Student: The target is a Cupin 2 conserved barrel domain protein: MSIDKWTKVNNELIGENADMFIISSENITVSKFEFRETIDLSTHSHKNEQTTIVVEGEMTIKFGTIEKKMSAGDACIIPANVPHCAKISKVPFKSYDIFHPIREDFTNKIGK

The starting antibody Fv, with each chain numbered sequentially, is: VH: QVQLVQSGAEVKKPGASVKLSCKASGYKLRKYPLNWVRQAPGQGLEWIGRIDRFFGGESYAQKFQGRATLTADESTSTAYMELSSLRSEDTAVYFCARLSPNIRSDYFDYWGQGTLVTVSS VL: DIQMTQSPSSLSASVGDRVTITCRASQSISDFLNWYQQKPGKAPKLLIYAADKLESGVPSRFSGSGSGTDFTLTISSLQPEDFATYYCQQSYILPWTFGQGTKVEIK

Computed backbone of the complex, before any changes:
């Protein structure tokens, strides 16, 4: 077993007040998000099941009939293909998202 | 004040391509998804696709998949829509529209003035 | 894709009338439903988001209701400037889809 390094997504669209880091294996992508400003995140869906774990700050996530406010230590599982959106309401905000299968769209953006 | 200013009217022949522009001012283009919606003469509104540089990437309605290409240039604050293999039924006014993400419902809060594309032989 | 069906397709009404437009989604969209007004030659303008939330600057005679599959836009007292076409739009699942529109004409 080796120690993998986080790769920063070098995407100007995330902006100066947020950072995204990725580790991806054959089966799982993990992304780490760090936000320094509050923001509303648009509704989207993907084939990947997503587990979101909040480390710091607060967010509200909405999917299906569920709307849940999450703070440090909270987690939720968003089933594959379910539309979801979020609001970052308390900063600094840090979370991990874990995806299965891998987010090929994210891995194609590494280094850019 | 937010403003979206679109390129001028286009006349094209069937089989050609068109590339429309939408220049944004009053906000940073990367902070809001940008969408394209068209309206054929006397018809309703039809969503084409969106470009969301923050998580979602590009998404297209199925009928435009493979024909429409959305791009954005943050340095010039300009979004583009290219539509290829044009047909007469692609004659429409094409709008760019800013999506305001909202936990309750995403909505289009600002629209460009529209660009008429006429496809005729 | 989620199909949005508006009723009626058009209507004629007098100034001061109460006008009701309905929108039905082919599957539940929770409250992810917006209403737009479009006047001839103009881009659409947002009136209502999240089924019942009034956009800033929109007159209070406009209201929205509904959840799930059935939604209503109401104009409590029609004004001359309300002559327009109205569209519902779902923002629950891509592709975003619009109703076919309801044209409101003043008698």
């Amino acid at each position: 077993m080796s120690i993998d390094k986080w790769t920063k997504v070098n995407n100007e669209l995330i902006g100066e007040n947020a950072d995204m880091f990725i580790i991806s294996s054959e089966n799982i992508t993990v992304s780490k998000f760090e936000f320094r400003e509050t923001i509303d995140l648009s509704t989207h869906s993907h084939k990947n099941e997503q587990t979101t774990i909040v480390v710091e700050g607060e967010m509200t996530i909405k999917f299906g009939t569920i709307e849940k406010k999450m703070s440090a230590g909270d987690a939720c599982i968003i089933p594959a293909n379910v539309p979801h959106c979020a609001k970052i309401s308390k900063v600094p905000f840090k979370s991990y998202d874990i995806f299965h299968p891998i987010r090929e769209d994210f891995t194609n953006k590494i280094g850019k | 004040q937010v403003q979206l200013v679109q390129s001028g009217a286009e006349v094209k022949k069937p089989g050609a391509s068109v590339k429309l522009s939408c220049k944004a001012s009053g906000y940073k283009l990367r902070k809001y998804p940008l969408n394209w919606v068209r309206q054929a003469p006397g018809q309703g509104l039809e969503w084409i696709g969106r470009i969301d540089r923050f998580f979602g990437g590009e998404s297209y309605a199925q009928k435009f998949q493979g024909r429409a290409t959305l791009t954005a240039d943050e340095s010039t604050s300009t979004a583009y829509m290219e539509l290829s293999s044009l047909r007469s039924e692609d004659t429409a006014v094409y709008f760019c529209a800013r999506l305001s993400p909202n936990i309750r419902s995403d909505y289009f809060d600002y629209w460009g003035q529209g660009t008429l594309v006429t496809v005729s032989s | 894709d989620i199909q949005m069906t508006q009723s009626p397709s058009s209507l004629s009404a007098s100034v001061g009338d109460r006008v009701t437009i309905t929108c039905r989604a082919s599957q539940s969209i929770s409250d992810f439903l917006n209403w737009y007004q479009q006047k001839p030659g103009k881009a659409p303008k947002l009136l209502i988001y999240a089924a019942d939330k009034l956009e800033s600057g929109v007159p209070s005679r406009f209201s929205g209701s509904g959840s799930g599959t059935d939604f209503t836009l109401t104009i409590s007292s029609l004004q001359p400037e309300d002559f327009a076409t109205y569209y519902c739009q779902q923002s629950y699942i891509l592709p975003w889809t619009f109703g076919q529109g309801t044209k409101v004409e003043i008698k």

Tutor: All structures and binding outcomes here are computed predictions, not measurements.

Student: In the first trial, does heavy D52E + light I93D diminish binding?

Tutor: No, predicted binding is enhanced. Light D93 keeps isoleucine's contact with target P83 and adds a hydrogen bond to S45, which a hydrocarbon side chain cannot make. Heavy E52 only brushes the target. Neither mutation is isolated, and both enter the template, our running best.

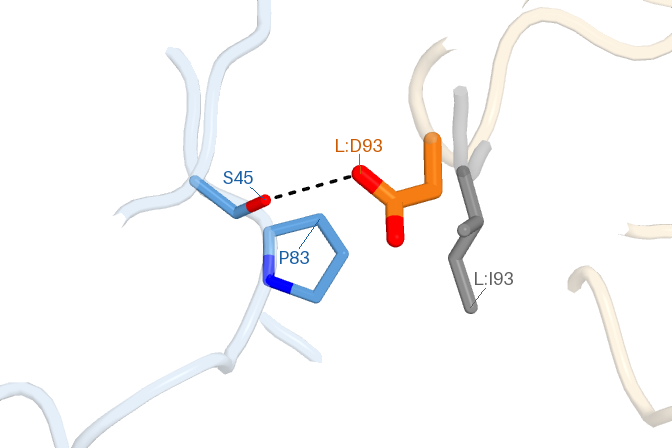
Light I93D beside target S45 and P83, with the old side chain gray, the new orange and target residues blue. Only one of the repeated predictions is pictured each time, with dashes for its possible hydrogen bonds; the text goes by what most predictions agree on, which may be fewer bonds.

Student: Does heavy R30Y + I103L + R104E retain, exceed or fall short of the template's binding?

Tutor: It is predicted to exceed it, and becomes the template. Heavy Y30, like arginine, rests against target L13 and G15. Heavy L103 keeps target T60, C85 and A86, adds K87, and hydrogen-bonds through its backbone to K62. Heavy E104 gives up a salt bridge to target E67 but removes a positive charge near K62, possibly easing repulsion.

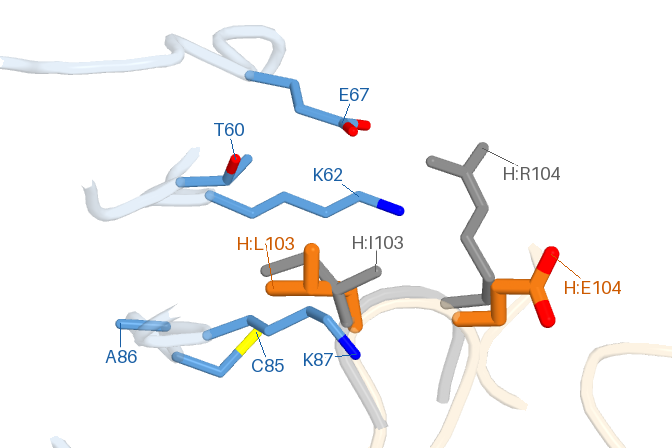
Heavy I103L + R104E with target T60, K62, E67 and C85 to K87.

Student: Does heavy Y30N + P101V + light D93Q weaken or strengthen the grip?

Tutor: It greatly weakens the modelled grip. Heavy N30 bonds to target L13's backbone but leaves G15, while heavy V101 keeps proline's contacts. Light Q93 loses the hydrogen bond to target S45, which may contribute.

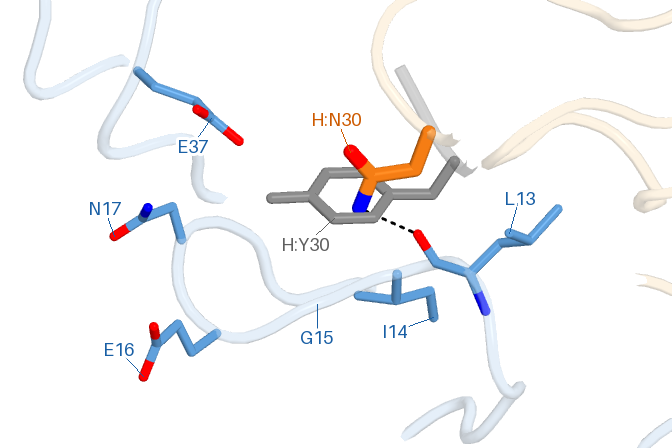
Heavy Y30N with target L13 to N17 and E37.

Student: Choose a label for heavy F55Y + light S91G: beneficial, detrimental or neutral.

Tutor: Detrimental, by prediction. The heavy 55 ring, now bearing a hydroxyl, trades target V9, M20 and K109 for F33 and H44. Light 91 grazes target T43 either way. The contacts offer no clear cause.

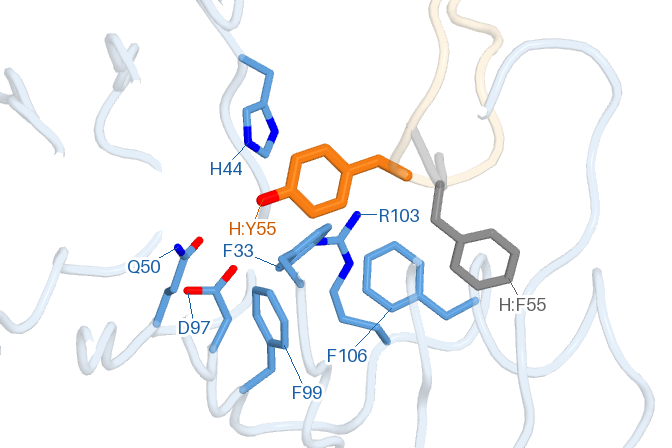
Heavy F55Y amid target residues including F33, H44 and F106.

Student: How does heavy Y30I + L99F + light Y92P look for binding?

Tutor: Very poor; predicted binding deteriorates sharply. In the template, heavy Y30 covers target L13 and G15, heavy L99 skims S42, and light Y92 meets P83. Removing the tyrosine rings may cost packing, but the variant cannot be placed reliably.

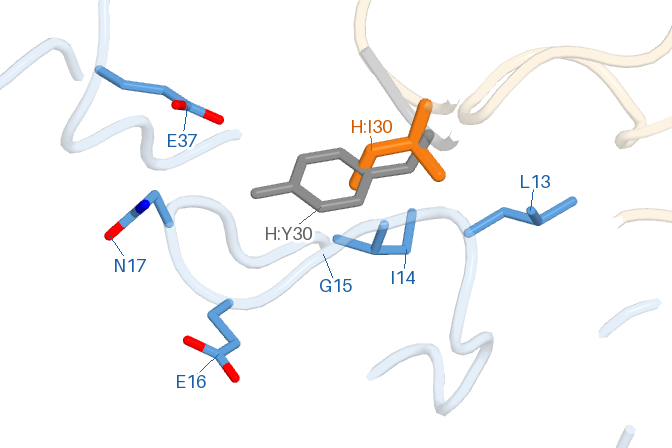
Heavy Y30I with target L13 to N17 and E37.

Student: Is binding diminished by heavy P101Y + L103I + light Y92F?

Tutor: Yes, greatly in the prediction, with no dependable docking geometry. Tyrosine may be too bulky where heavy P101 meets target D40 and S42. However, heavy 103 also changes its branching beside target C85, and light 92 loses its hydroxyl near P83, so the cause is unresolved.

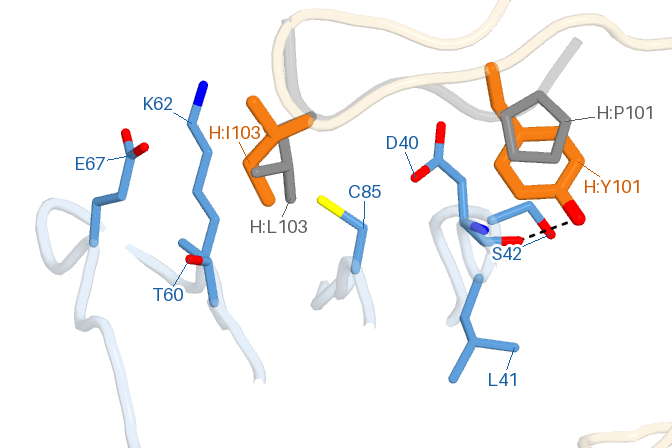
Heavy L103I + P101Y with target D40 to S42, T60, K62 and C85.

Student: Does heavy Y30V + P33A match, exceed or fall short of the template?

Tutor: Its computed binding falls far short. Valine offers less surface than the ring lying on target L13 and G15. Heavy P33 hardly reaches target S42 but might shape its own loop. The new contacts are too uncertain to read.

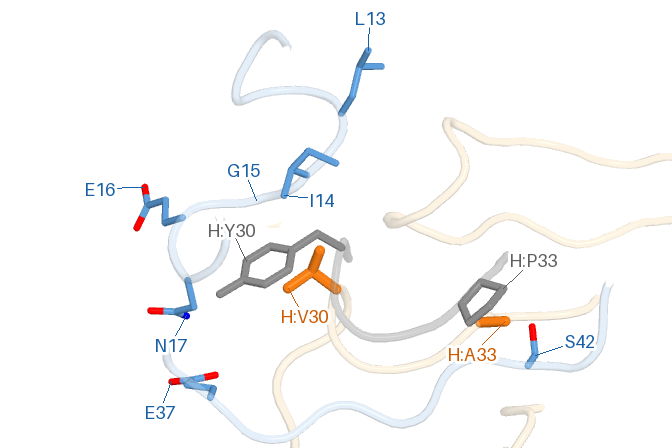
Heavy Y30V + P33A with target L13 to N17, E37 and S42.

Student: Would heavy P33E + D106T + light D93T loosen or tighten the hold?

Tutor: It loosens the predicted hold considerably, and the antibody sits differently. Heavy T106 loses aspartate's hydrogen bonds to target S42 and T43, and heavy E33 merely skims T43 to S45. Light T93 bonds to target N81's backbone instead of S45. Those aspartates may help set the orientation.

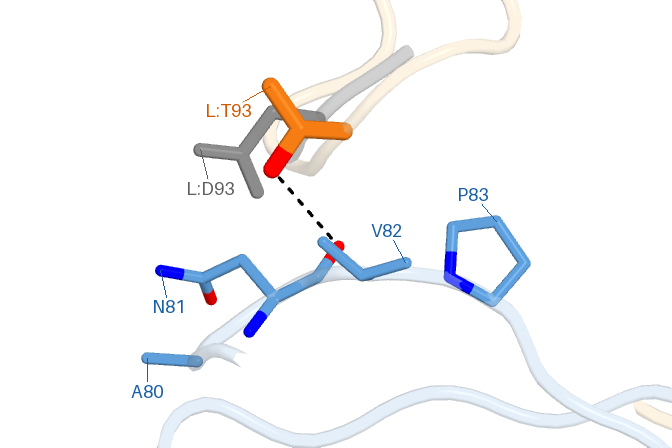
Light D93T near target A80 to P83, with the old binder laid onto the new pose.

Student: Is heavy E52R + R53K + L103I beneficial, detrimental or neutral?

Tutor: Strongly detrimental as modelled, leaving no trustworthy pose. Heavy R53 pairs with target E37 and bonds to I14's backbone, a network lysine may not reproduce. The charge reversal at heavy 52 or the reshaped heavy 103 could also matter.

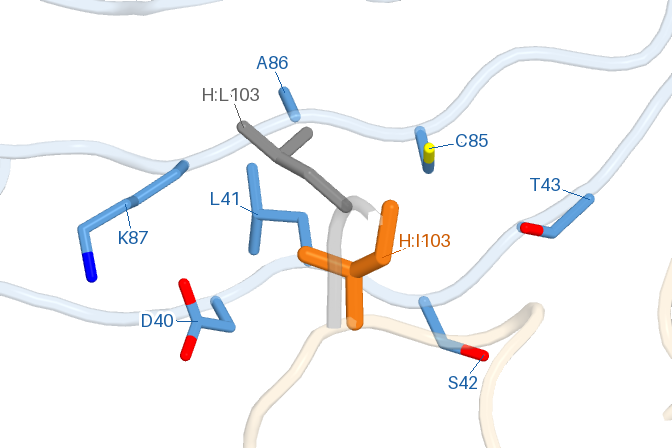
Heavy L103I near target D40 to T43 and C85 to K87, with the variant laid onto the earlier design's pose.

Student: How does heavy E104K + light D31T + L94P look?

Tutor: Promising: predicted binding improves, and this becomes the template. Light P94 settles against target T43, where leucine has no steady contact, and its ring may stiffen the loop. Heavy K104 only grazes target K62, and light 31 makes no lasting contact either way. Elsewhere, heavy R53 gains a bond to target E16's backbone. No mutation can take sole credit.

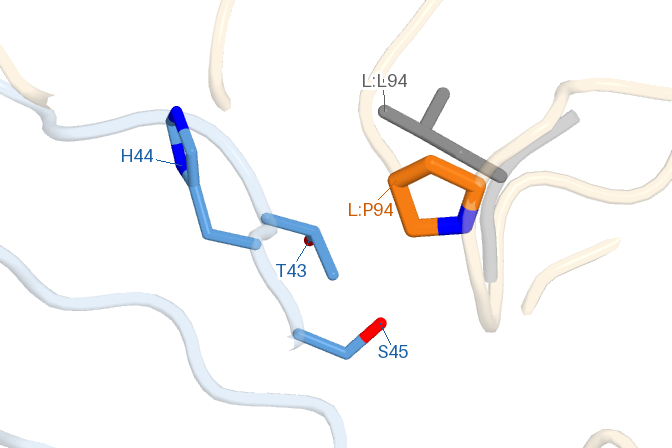
Light L94P with target T43, H44 and S45.

Student: Does heavy R53F + P101N diminish binding?

Tutor: Yes, predicted binding is diminished. Heavy F53 still touches target L13, but its nonpolar ring cannot keep the E37 salt bridge or the bonds to the I14 and E16 backbone, a plausible cost. Heavy N101 exchanges target D40 and L41 for C85.

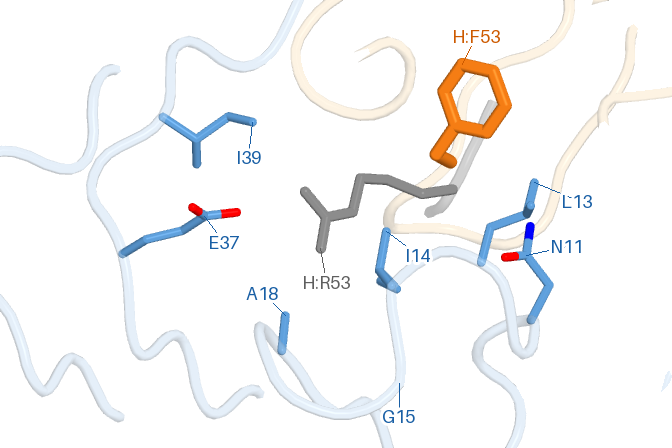
Heavy R53F with target N11, L13, I14 and E37.

Student: Does heavy Y30K + R53I retain the template's binding, exceed it or fall short?

Tutor: It falls far short in the prediction. Heavy K30 forms a salt bridge with target E16 but gives up tyrosine's packing. Heavy I53 loses arginine's polar contacts and scarcely reaches target L13 and I14. The new charge pair apparently cannot compensate.

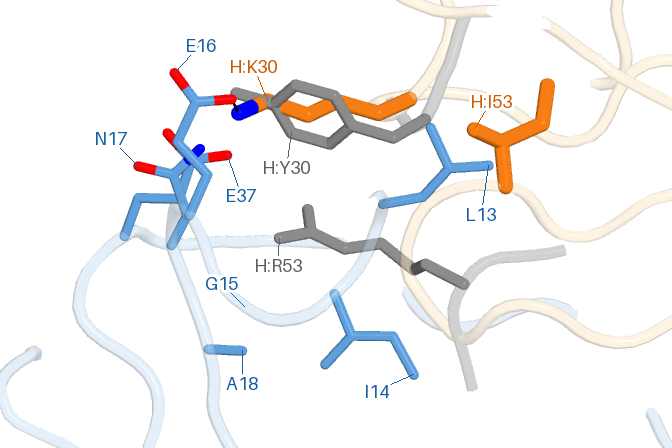
Heavy R53I + Y30K with target L13 to A18 and E37.

Student: Does heavy L103E + light D93T + W96G weaken or strengthen the grip?

Tutor: It weakens the expected grip severely. Heavy E103 leaves leucine's patch and brings negative charge near target E67. Light T93 loses the bond to target S45, and light G96 has no side chain to replace tryptophan against T43. Each could contribute.

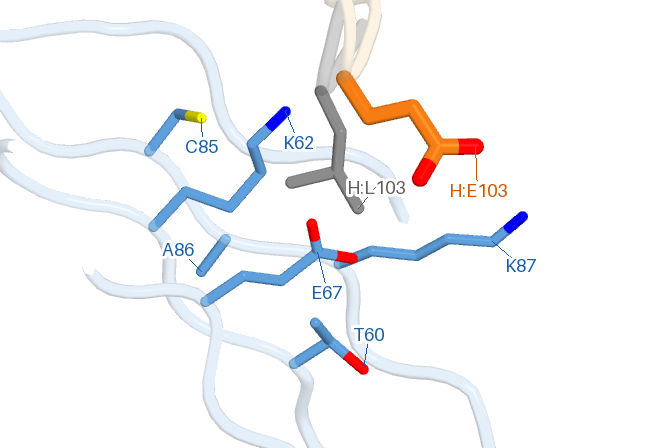
Heavy L103E with target T60, K62, E67 and C85 to K87.

Student: Which label fits heavy R50Y + I51L + light D93N: beneficial, detrimental or neutral?

Tutor: Detrimental, as computed. Light N93 preserves the contacts with target S45 and P83, and heavy L51 still meets L13. Heavy Y50 loses arginine's hydrogen bonds to target H44 and the T43 backbone, making it the likeliest cause, though it is not isolated.

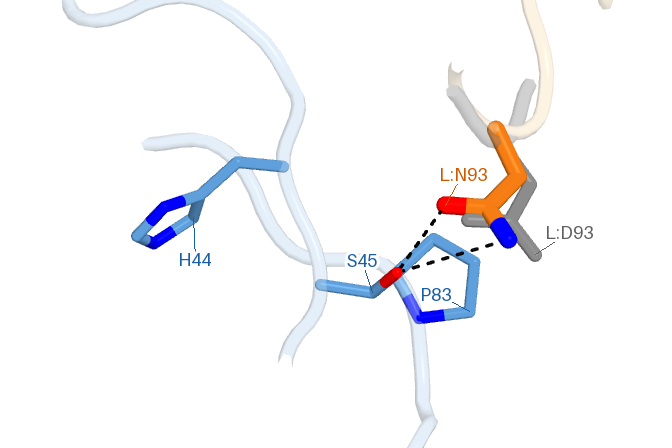
Light D93N with target H44, S45 and P83.

Student: How does binding look with heavy E52D + light S91H + P94R?

Tutor: Much poorer in the prediction, with no reliable placement. The shorter heavy D52 might miss glutamate's bonds to target S42 and H44, while light H91 and R94 could crowd target T43. Both ideas are conjecture.

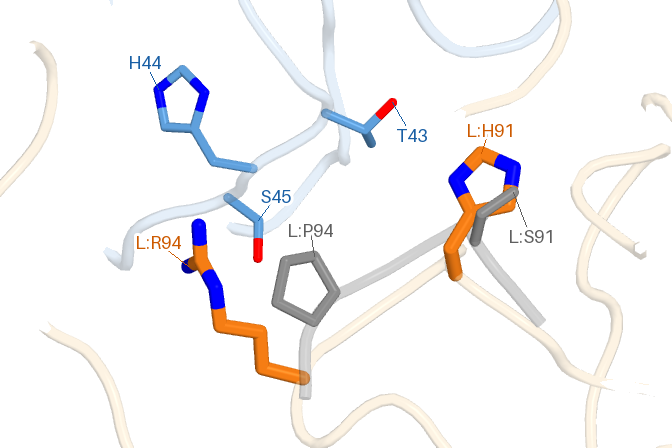
Light P94R + S91H with target T43, H44 and S45.

Student: Which design is best overall?

Tutor: The template from the tenth trial, predicted to bind far better than the start. It carries heavy R30Y + D52E + I103L + R104K and light D31T + I93D + L94P: VH: QVQLVQSGAEVKKPGASVKLSCKASGYKLYKYPLNWVRQAPGQGLEWIGRIERFFGGESYAQKFQGRATLTADESTSTAYMELSSLRSEDTAVYFCARLSPNLKSDYFDYWGQGTLVTVSS VL: DIQMTQSPSSLSASVGDRVTITCRASQSISTFLNWYQQKPGKAPKLLIYAADKLESGVPSRFSGSGSGTDFTLTISSLQPEDFATYYCQQSYDPPWTFGQGTKVEIK

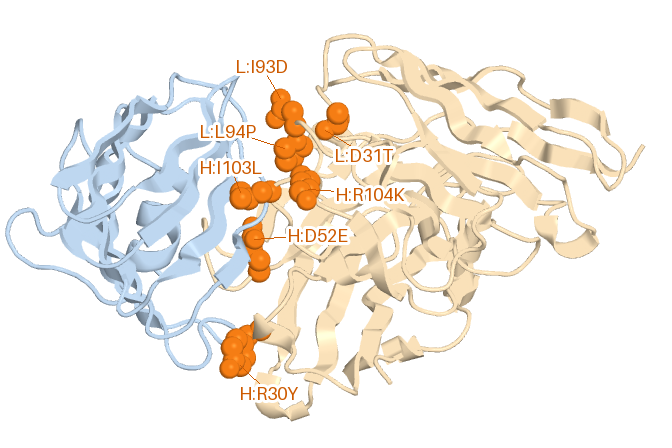
The final complex, with the target pale blue, the binder pale orange and side chains that differ from the start as orange spheres.

Student: What does this target want from a binder?

Tutor: The mutations come in groups, so these preferences are inferred. Along target L13 to E16, the predictions favor a broad ring at heavy 30 and arginine at heavy 53, which combines backbone hydrogen bonds with a salt bridge to target E37. Heavy F54, never varied, fills a hydrophobic patch including target I14, F35 and L41.

Along target S42 to S45, they favor hydrogen-bonding side chains at heavy R50, E52 and D106 and light D93, with packing from heavy P101 and light P94 and W96. They also favor leucine at heavy 103, against target T60 and C85 to K87, and tyrosine at light 92, against P83.

They argue against shrinking heavy 30, stripping polar groups from heavy 50 or 53, putting an acid at heavy 103, or losing light 93's hydrogen bond to target S45.